The target was the iron-sulfur cluster assembly protein CyaY from Colwellia psychrerythraea: MNDSQYNLIAEALLLAIEEAIEDSGVDIDYEGVGGLLTLTFKNNSKVIINKQAPLHEIWVATKFNGHHFVLNNDSWTDKRSGEEFWQFLSNAVSTQAETELTLSAQ

The starting binder was a nanobody (VHH) of 118 residues: EVQLVESGGGVVQPGRSLRLSCAASGFTISDDIQHWVRQAPGKGLEWIGNIEPDGDIYYNPSLKSLVTISRDDSTNTLYLQMNSLRAEDTAIYYCARWVIGGDVGIYWGKGTLVTVSS

The two are predicted to dock like this:
Amino acid sequence: MNDSQYNLIAEALLLAIEEAIEDSGVDIDYEGVGGLLTLTFKNNSKVIINKQAPLHEIWVATKFNGHHFVLNNDSWTDKRSGEEFWQFLSNAVSTQAETELTLSAQ
Amino acid sequence: EVQLVESGGGVVQPGRSLRLSCAASGFTISDDIQHWVRQAPGKGLEWIGNIEPDGDIYYNPSLKSLVTISRDDSTNTLYLQMNSLRAEDTAIYYCARWVIGGDVGIYWGKGTLVTVSS
């Protein structure tokens, strides 16, 4: 995967996250600047999703930990745990939003 | 007050080595992810690498053979060792704190200038 391909795929992921948050109907603010997407929850906690372009990765910081995701066969997976990105994000967002939600790519 | 202060920059000849320091105050340096990032004149930011709370270290593959990151918890200080410096390594070097628990965010030092010149 070259840098241009990574950038297109990674930007599509960031956009898909924004759209999934909108579709959830839950009051979660989001702000995207320069490949960094910040989610802010009603309880003032945050999740930050960041492009790590030199490694072709997506890095996520939650209230609890940091995570590094790599692209495997069109799916983003956590380098350490192997957890799929959307399942991970759904769990993290549900915890910090203090309500159950399921986020998915459309 | 949370602060990150870089030091150790200056003018250095090609082929030489240089160690940069980042002194942290107002937080415990081993609680968060600490990064080194640089910006060459007229260029964008280039990520050098980071050290995680558990001590795991990750590097930009293009720089991995030239740099070493370390952390001294007793002095609350992050280090960047740079070897075999070249003119293209001329940049402002920043440490950055990526808070991964509690008040999540990215916090930057003010930078230290390294000039590699004959």
């Amino acid at each position: 995967m070259n840098d241009s391909q990574y950038n297109l795929i990674a930007e599509a992921l960031l956009l898909a996250i924004e759209e999934a948050i909108e579709d959830s109907g839950v009051d979660i603010d989001y702000e995207g600047v320069g490949g960094l997407l910040t989610l802010t929850f009603k309880n003032n906690s945050k999740v930050i999703i960041n492009k790590q372009a030199p490694l072709h990765e997506i890095w996520v910081a939650t209230k609890f930990n940091g995570h590094h995701f790599v692209l495997n066969n069109d799916s983003w997976t956590d380098k350490r745990s192997g957890e799929e990105f959307w399942q991970f994000l759904s769990n993290a967002v549900s915890t910090q939003a203090e309500t159950e939600l399921t986020l998915s790519a459309q | 007050e949370v602060q990150l202060v870089e030091s150790g920059g200056g003018v250095v000849q090609p082929g030489r080595s240089l160690r940069l320091s980042c002194a942290a105050s107002g937080f415990t340096i081993s609680d968060d992810i600490q990064h080194w990032v640089r910006q060459a004149p007229g260029k964008g930011l280039e990520w050098i690498g980071n050290i995680e709370p558990d001590g795991d270290i990750y590097y930009n593959p293009s720089l991995k053979s030239l740099v070493t990151i370390s952390r001294d918890d007793s002095t609350n200080t992050l280090y960047l060792q740079m070897n075999s410096l070249r003119a293209e390594d001329t940049a402002i070097y920043y440490c950055a704190r990526w808070v991964i628990g509690g008040d999540v965010g990215i916090y930057w030092g003010k930078g230290t200038l390294v000039t590699v010149s004959s």

The site lay mainly on the β-strands of CyaY, including Lys46, Ile48, Asn50, Trp59, Ala61, Thr62 and Asn65 through His68. It extended to helical Pro54 and Leu55 and to loop residues such as Lys63 and Arg80. Residues were numbered sequentially along each chain, without an antibody numbering scheme. All structures and effects on binding were computed, and none was measured. Each variant was made from and compared with the best design so far, termed the working design. Initially this was the starting nanobody, which the model could not place reliably on CyaY.

For Ile100 to Leu, in the binder's CDR3 loop, the model expected binding to fall. Leucine kept the size of the side chain but moved its branch away from the backbone. Neither version had a dependable pose, so contacts could not explain the decline, and Ile100 was retained.

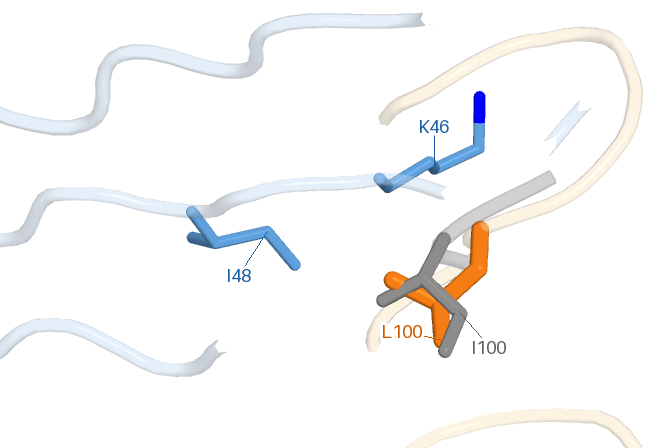
Ile100 to Leu near target Lys46 and Ile48, with the old binder laid onto the new pose (old side chain gray, new side chain orange, target residues blue). Here and below, any dashes link polar atoms that lie close in one sampled model; the text goes by what most predictions agree on, which may be fewer bonds.

Once Ile100 to Val was introduced, the nanobody was predicted to bind more tightly. It now adopted a defined pose, with Val100 resting against target Ala61, Asn65 and Gly66. Valine is β-branched like isoleucine but one carbon smaller, which may have suited a close approach to this patch of small residues. This variant became the working design.

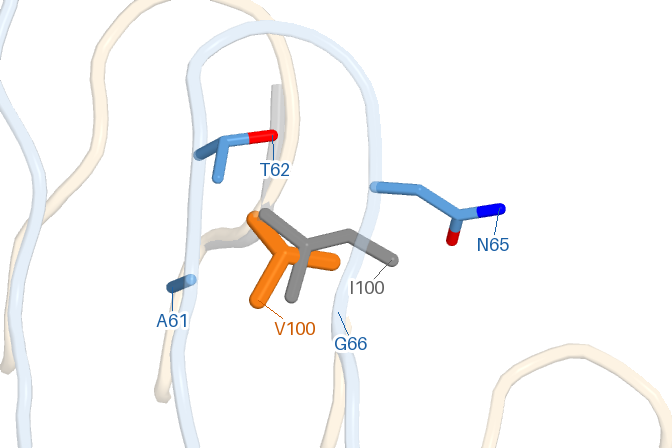
Ile100 to Val with target Ala61, Thr62, Asn65 and Gly66.

Val104 to Pro, also in CDR3, was a probable large impairment in the model. Val104 had lain against target Lys46, Ile48, Ala61 and Thr62, whereas the variant could not be positioned with confidence. Proline restricts the backbone and lacks an amide hydrogen, so it may have distorted the loop. Valine was kept.

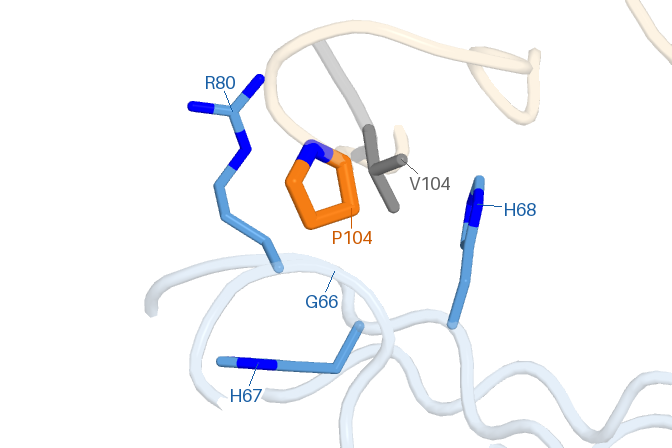
Val104 to Pro, with the old binder laid onto the new pose, alongside target Gly66, His67, His68 and Arg80.

For Asn50 to Val, in the binder's CDR2, binding was expected to weaken. Both side chains packed against target Trp59, but binder Trp47 lost its contact with that residue, and binder Glu52 lost its hydrogen bond to target His68. The cost therefore seemed to arise through neighbouring residues, and the substitution was dropped.

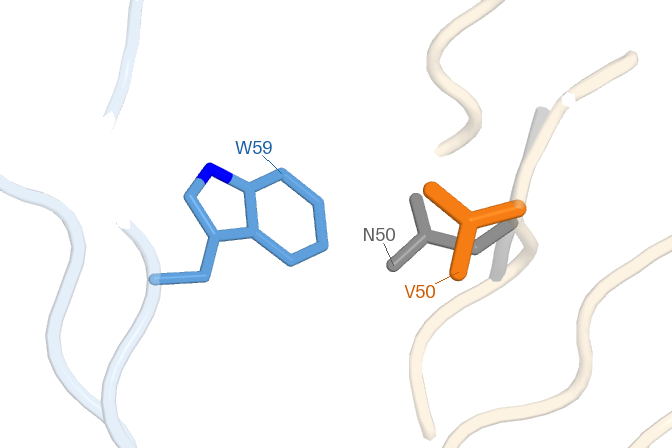
Binder Asn50 to Val beside target Trp59.

With Trp98 to Met in CDR3, the nanobody became a far weaker binder in the model. The indole had spanned target Ile48, Asn50, Trp59 and Ala61, and no reliable pose remained without it. A narrow, flexible methionine perhaps covered too little of the sheet to anchor this particular design. Trp98 stayed.

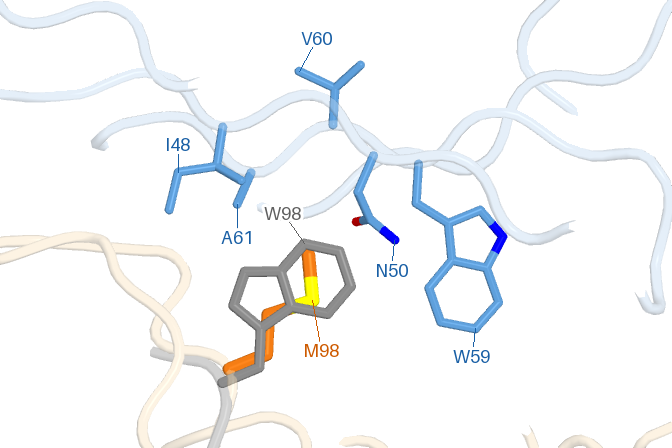
Trp98 to Met with target Ile48, Asn50, Trp59, Val60 and Ala61.

Val104 to Tyr was predicted to impair binding severely. The fit of valine against target Lys46, Ile48, Ala61 and Thr62 gave way to an uncertain placement of the whole binder. The aromatic ring was plausibly too bulky where CDR3 met the strands, and it was not adopted.

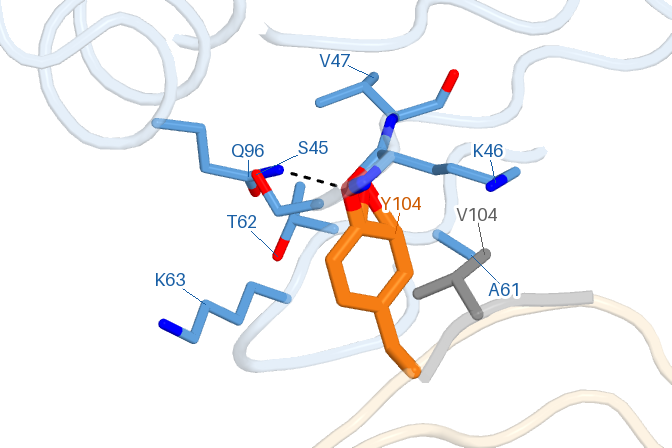
Val104 to Tyr among target residues including Lys46, Val47, Ala61, Thr62 and Lys63.

For Val99 to Thr together with Val104 to Pro, the model expected binding to fall sharply. Binder Val99 had only grazed target Ala61, while Val104 had been well packed, and the variant had no dependable pose. Proline alone had already been very damaging, so the effect of the more polar threonine could not be judged. Neither was kept.

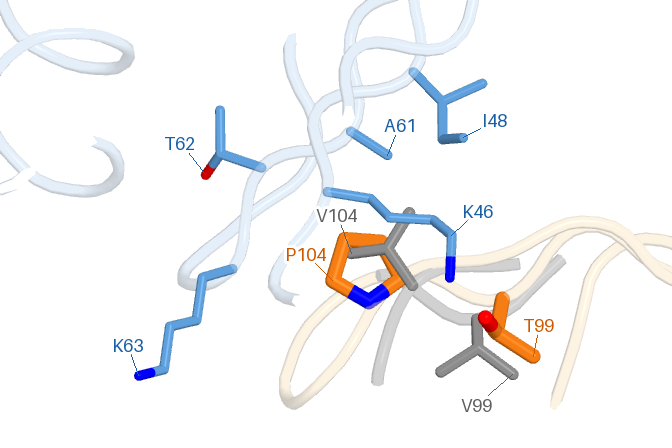
Val99 to Thr and Val104 to Pro with target Lys46, Ile48, Ala61, Thr62 and Lys63.

Once Trp98 to His was introduced, predicted binding became much weaker. The model no longer settled on a pose. Histidine is aromatic, but its smaller, more polar ring probably replaced the indole poorly over target Ile48, Trp59 and Ala61. The working design was unchanged.

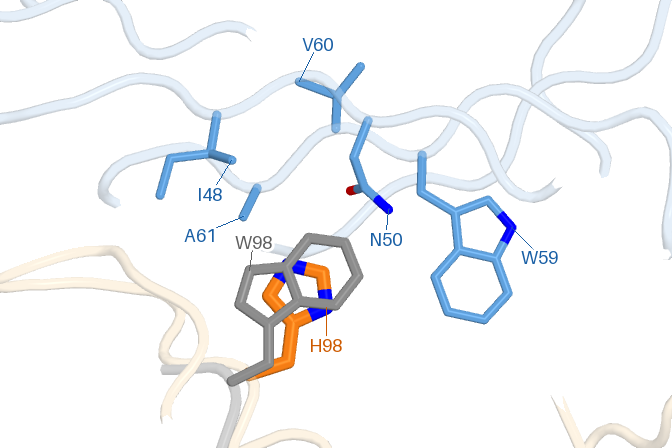
Trp98 to His with target Ile48, Asn50, Trp59, Val60 and Ala61.

Trp98 to Tyr combined with Val100 to Leu was modelled as a probable impairment. The original pair had covered adjoining patches of the target, from Ile48 and Trp59 across Ala61 to Asn65 and Gly66, but the new pair could not be placed reliably. The smaller ring, the longer aliphatic chain or both may have been responsible, and both were discarded.

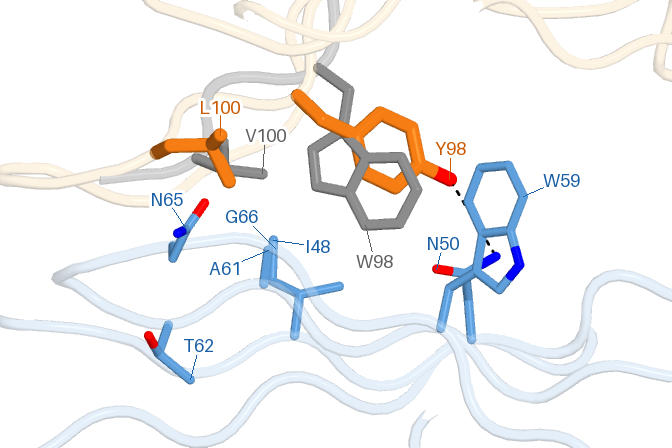
Trp98 to Tyr and Val100 to Leu with target Ile48, Asn50, Trp59, Ala61, Thr62, Asn65 and Gly66.

For Ile33 to Tyr in CDR1 together with Asp56 to Glu in CDR2, the model expected binding to rise. Neither original residue had touched CyaY consistently. Tyr33 now brushed target Asn65 and Gly66, and Glu56 just reached target Arg80, although binder Ile106 lost its packing against target Leu36. Longer side chains may have extended the interface and brought a negative charge nearer the arginine, but the contacts were light and the contributions were not separated. Both substitutions entered the working design.

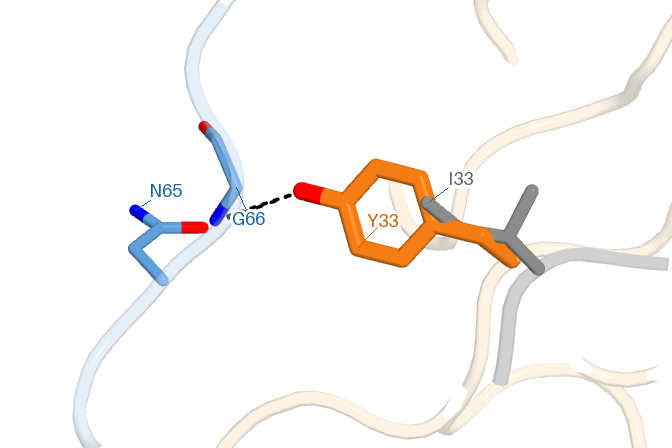
Ile33 to Tyr beside target Asn65 and Gly66.

With Val104 to Ala, the nanobody was predicted to bind neither more tightly nor more weakly. In this background valine lay against target Ile48 and Thr62, whereas alanine met target Lys46. Binder Val100 took over the contacts with Ile48 and Thr62, and binder Tyr33 settled onto target Gly66. Meanwhile, binder His35 and Trp98 lost their packing against target Trp59, and Trp98 also left target Ala61. These gains and losses apparently balanced, and Val104 was retained.

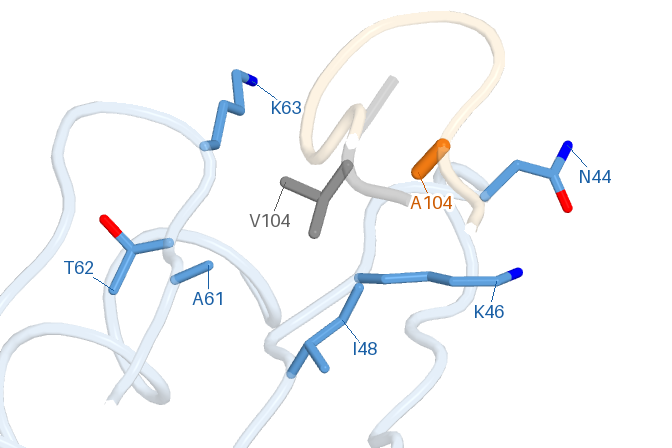
Val104 to Ala with target Asn44, Lys46, Ile48, Ala61, Thr62 and Lys63.

Tyr59 to Met, in the binder's CDR2, was probably neutral according to the model. Either side chain only skimmed target Leu55, consistent with a peripheral role. Elsewhere, binder Ile106 gained packing against target Leu36 and Ile48, while binder Glu52 lost its salt bridge to target Arg80. The substitution was not carried forward.

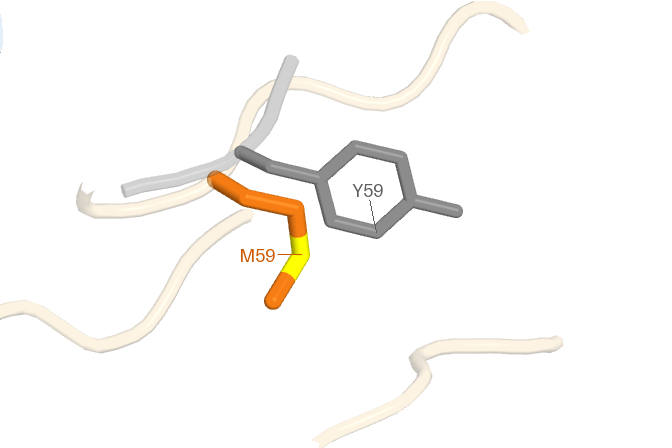
Binder Tyr59 to Met, with no target residue near enough to be drawn.

For the reversion of Tyr33 to Ile combined with Val104 to Pro, binding was expected to drop steeply. Tyr33 had lightly touched target Asn65 and Gly66, and Val104 had rested on target Ile48 and Thr62, but the variant lacked a trustworthy pose. Proline was the likelier cause given its earlier effect alone, although the reversion may have contributed. The working design stood.

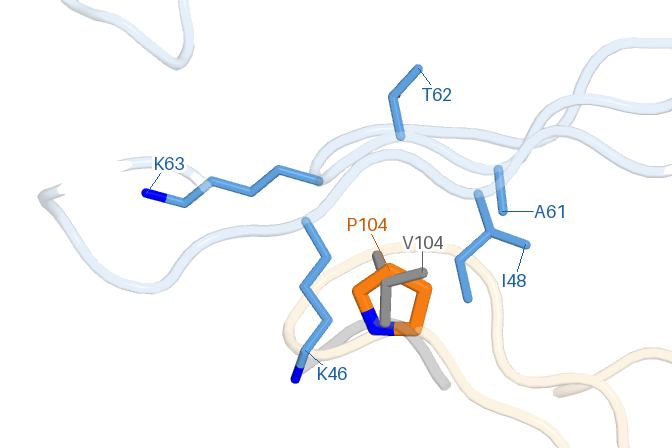
Val104 to Pro with target Lys46, Ile48, Ala61, Thr62 and Lys63.

Once Trp98 to Met was introduced into the design carrying Tyr33 and Glu56, predicted binding remained about the same. Tryptophan had packed against target Asn50, Trp59 and Ala61. Methionine made only glancing contact with target Ile48, Asn50 and Ala61, while binder Ile106 gained packing against target Ile48. The same substitution had been very costly earlier, suggesting that the CDR1 and CDR2 changes had reduced the dependence on the indole. Trp98 was nevertheless kept.

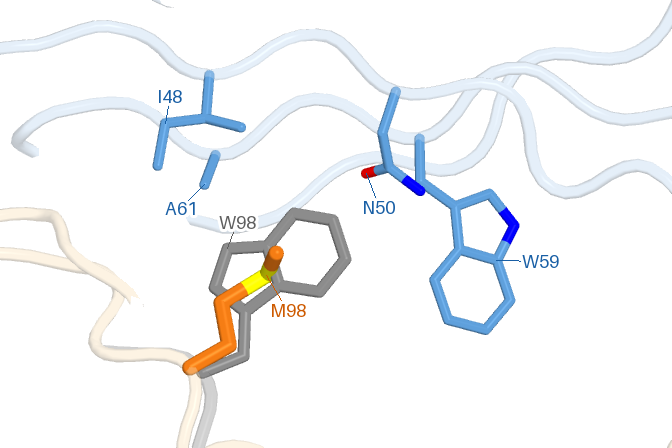
Trp98 to Met with target Ile48, Asn50, Trp59 and Ala61.

Trp98 to Lys together with Gly105 to Phe, both in CDR3, was computed to be a large impairment. Trp98 had covered target Asn50, Trp59 and Ala61, Gly105 had just reached target Ile48, and the pose became uncertain without them. A charge over largely hydrophobic surface, or a bulky ring in place of a flexible glycine, could each have been disruptive. Neither substitution was adopted.

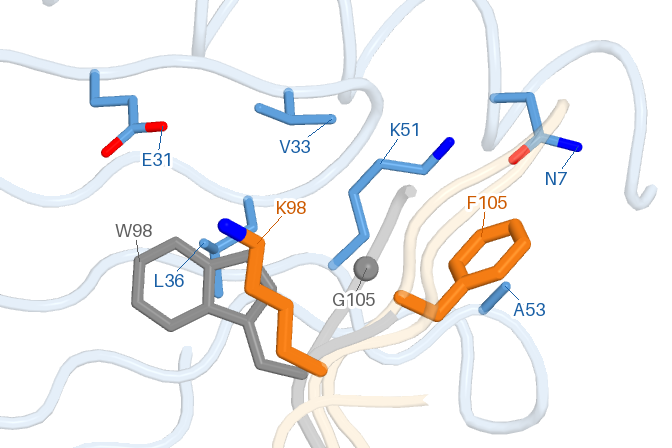
Trp98 to Lys and Gly105 to Phe, with the old binder laid onto the new pose, alongside target Asn7, Glu31, Val33, Leu36, Lys51 and Ala53.

For Gly102 to Asp, in CDR3, the model expected binding to rise substantially. Glycine had formed a hydrogen bond between its backbone and that of target Lys63, whereas aspartate formed a salt bridge with the lysine side chain. Binder Trp98 also gained packing against target Ile48 and Val60 and a hydrogen bond to target Asn50. The charge pair may thus have helped seat the loop more closely on the sheet. Asp102 was carried forward.

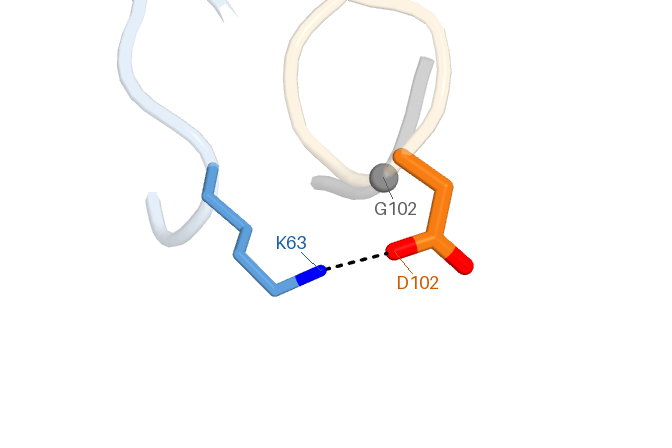
Gly102 to Asp beside target Lys63.

The best design overall carried Ile33 to Tyr, Asp56 to Glu, Ile100 to Val and Gly102 to Asp. It had a confidently modelled interface and was predicted to bind far better than the starting nanobody. Its sequence was: EVQLVESGGGVVQPGRSLRLSCAASGFTISDDYQHWVRQAPGKGLEWIGNIEPDGEIYYNPSLKSLVTISRDDSTNTLYLQMNSLRAEDTAIYYCARWVVGDDVGIYWGKGTLVTVSS

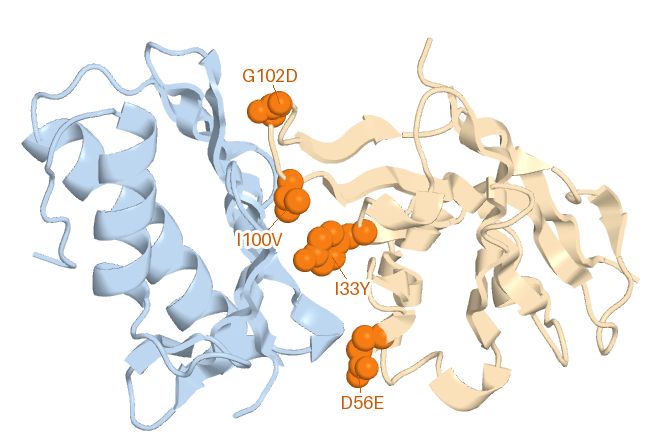
The final complex, with CyaY in pale blue, the nanobody in pale orange and the side chains that differ from the start as orange spheres.

Taken together, the predictions favored a CDR3 that laid closely fitting hydrophobic side chains across the CyaY strands. Binder Trp98 covered target Ile48, Trp59, Val60, Ala61 and Gly66, and Val100 sat against target Ala61 and Asn65. Binder Val104 met target Lys46 through Ile48, Ala61 and Thr62, while Ile106 reached target Leu36 and Ile48. Outside CDR3, binder His35 and Asn50 lay against target Trp59, and framework Trp47, Asn60 and Pro61 gathered around target Pro54. Polar contacts completed the interface: the backbone of binder Gly101 bonded to those of target Thr62 and Lys63, binder Asp102 paired with Lys63, and binder Glu52 and Asp54 paired with target Arg80. Of these acidic residues, only Asp102 was tested by substitution.

The model's preferences were therefore a broad aromatic side chain at binder position 98, a compact valine at 100, an acid at 102 and a small aliphatic residue at 104, with Tyr33 and Glu56 favored as a pair. Methionine at 98 was tolerated only when that pair was present. The predictions argued against histidine at 98, leucine or isoleucine at 100, proline or tyrosine at 104, and valine in place of binder Asn50.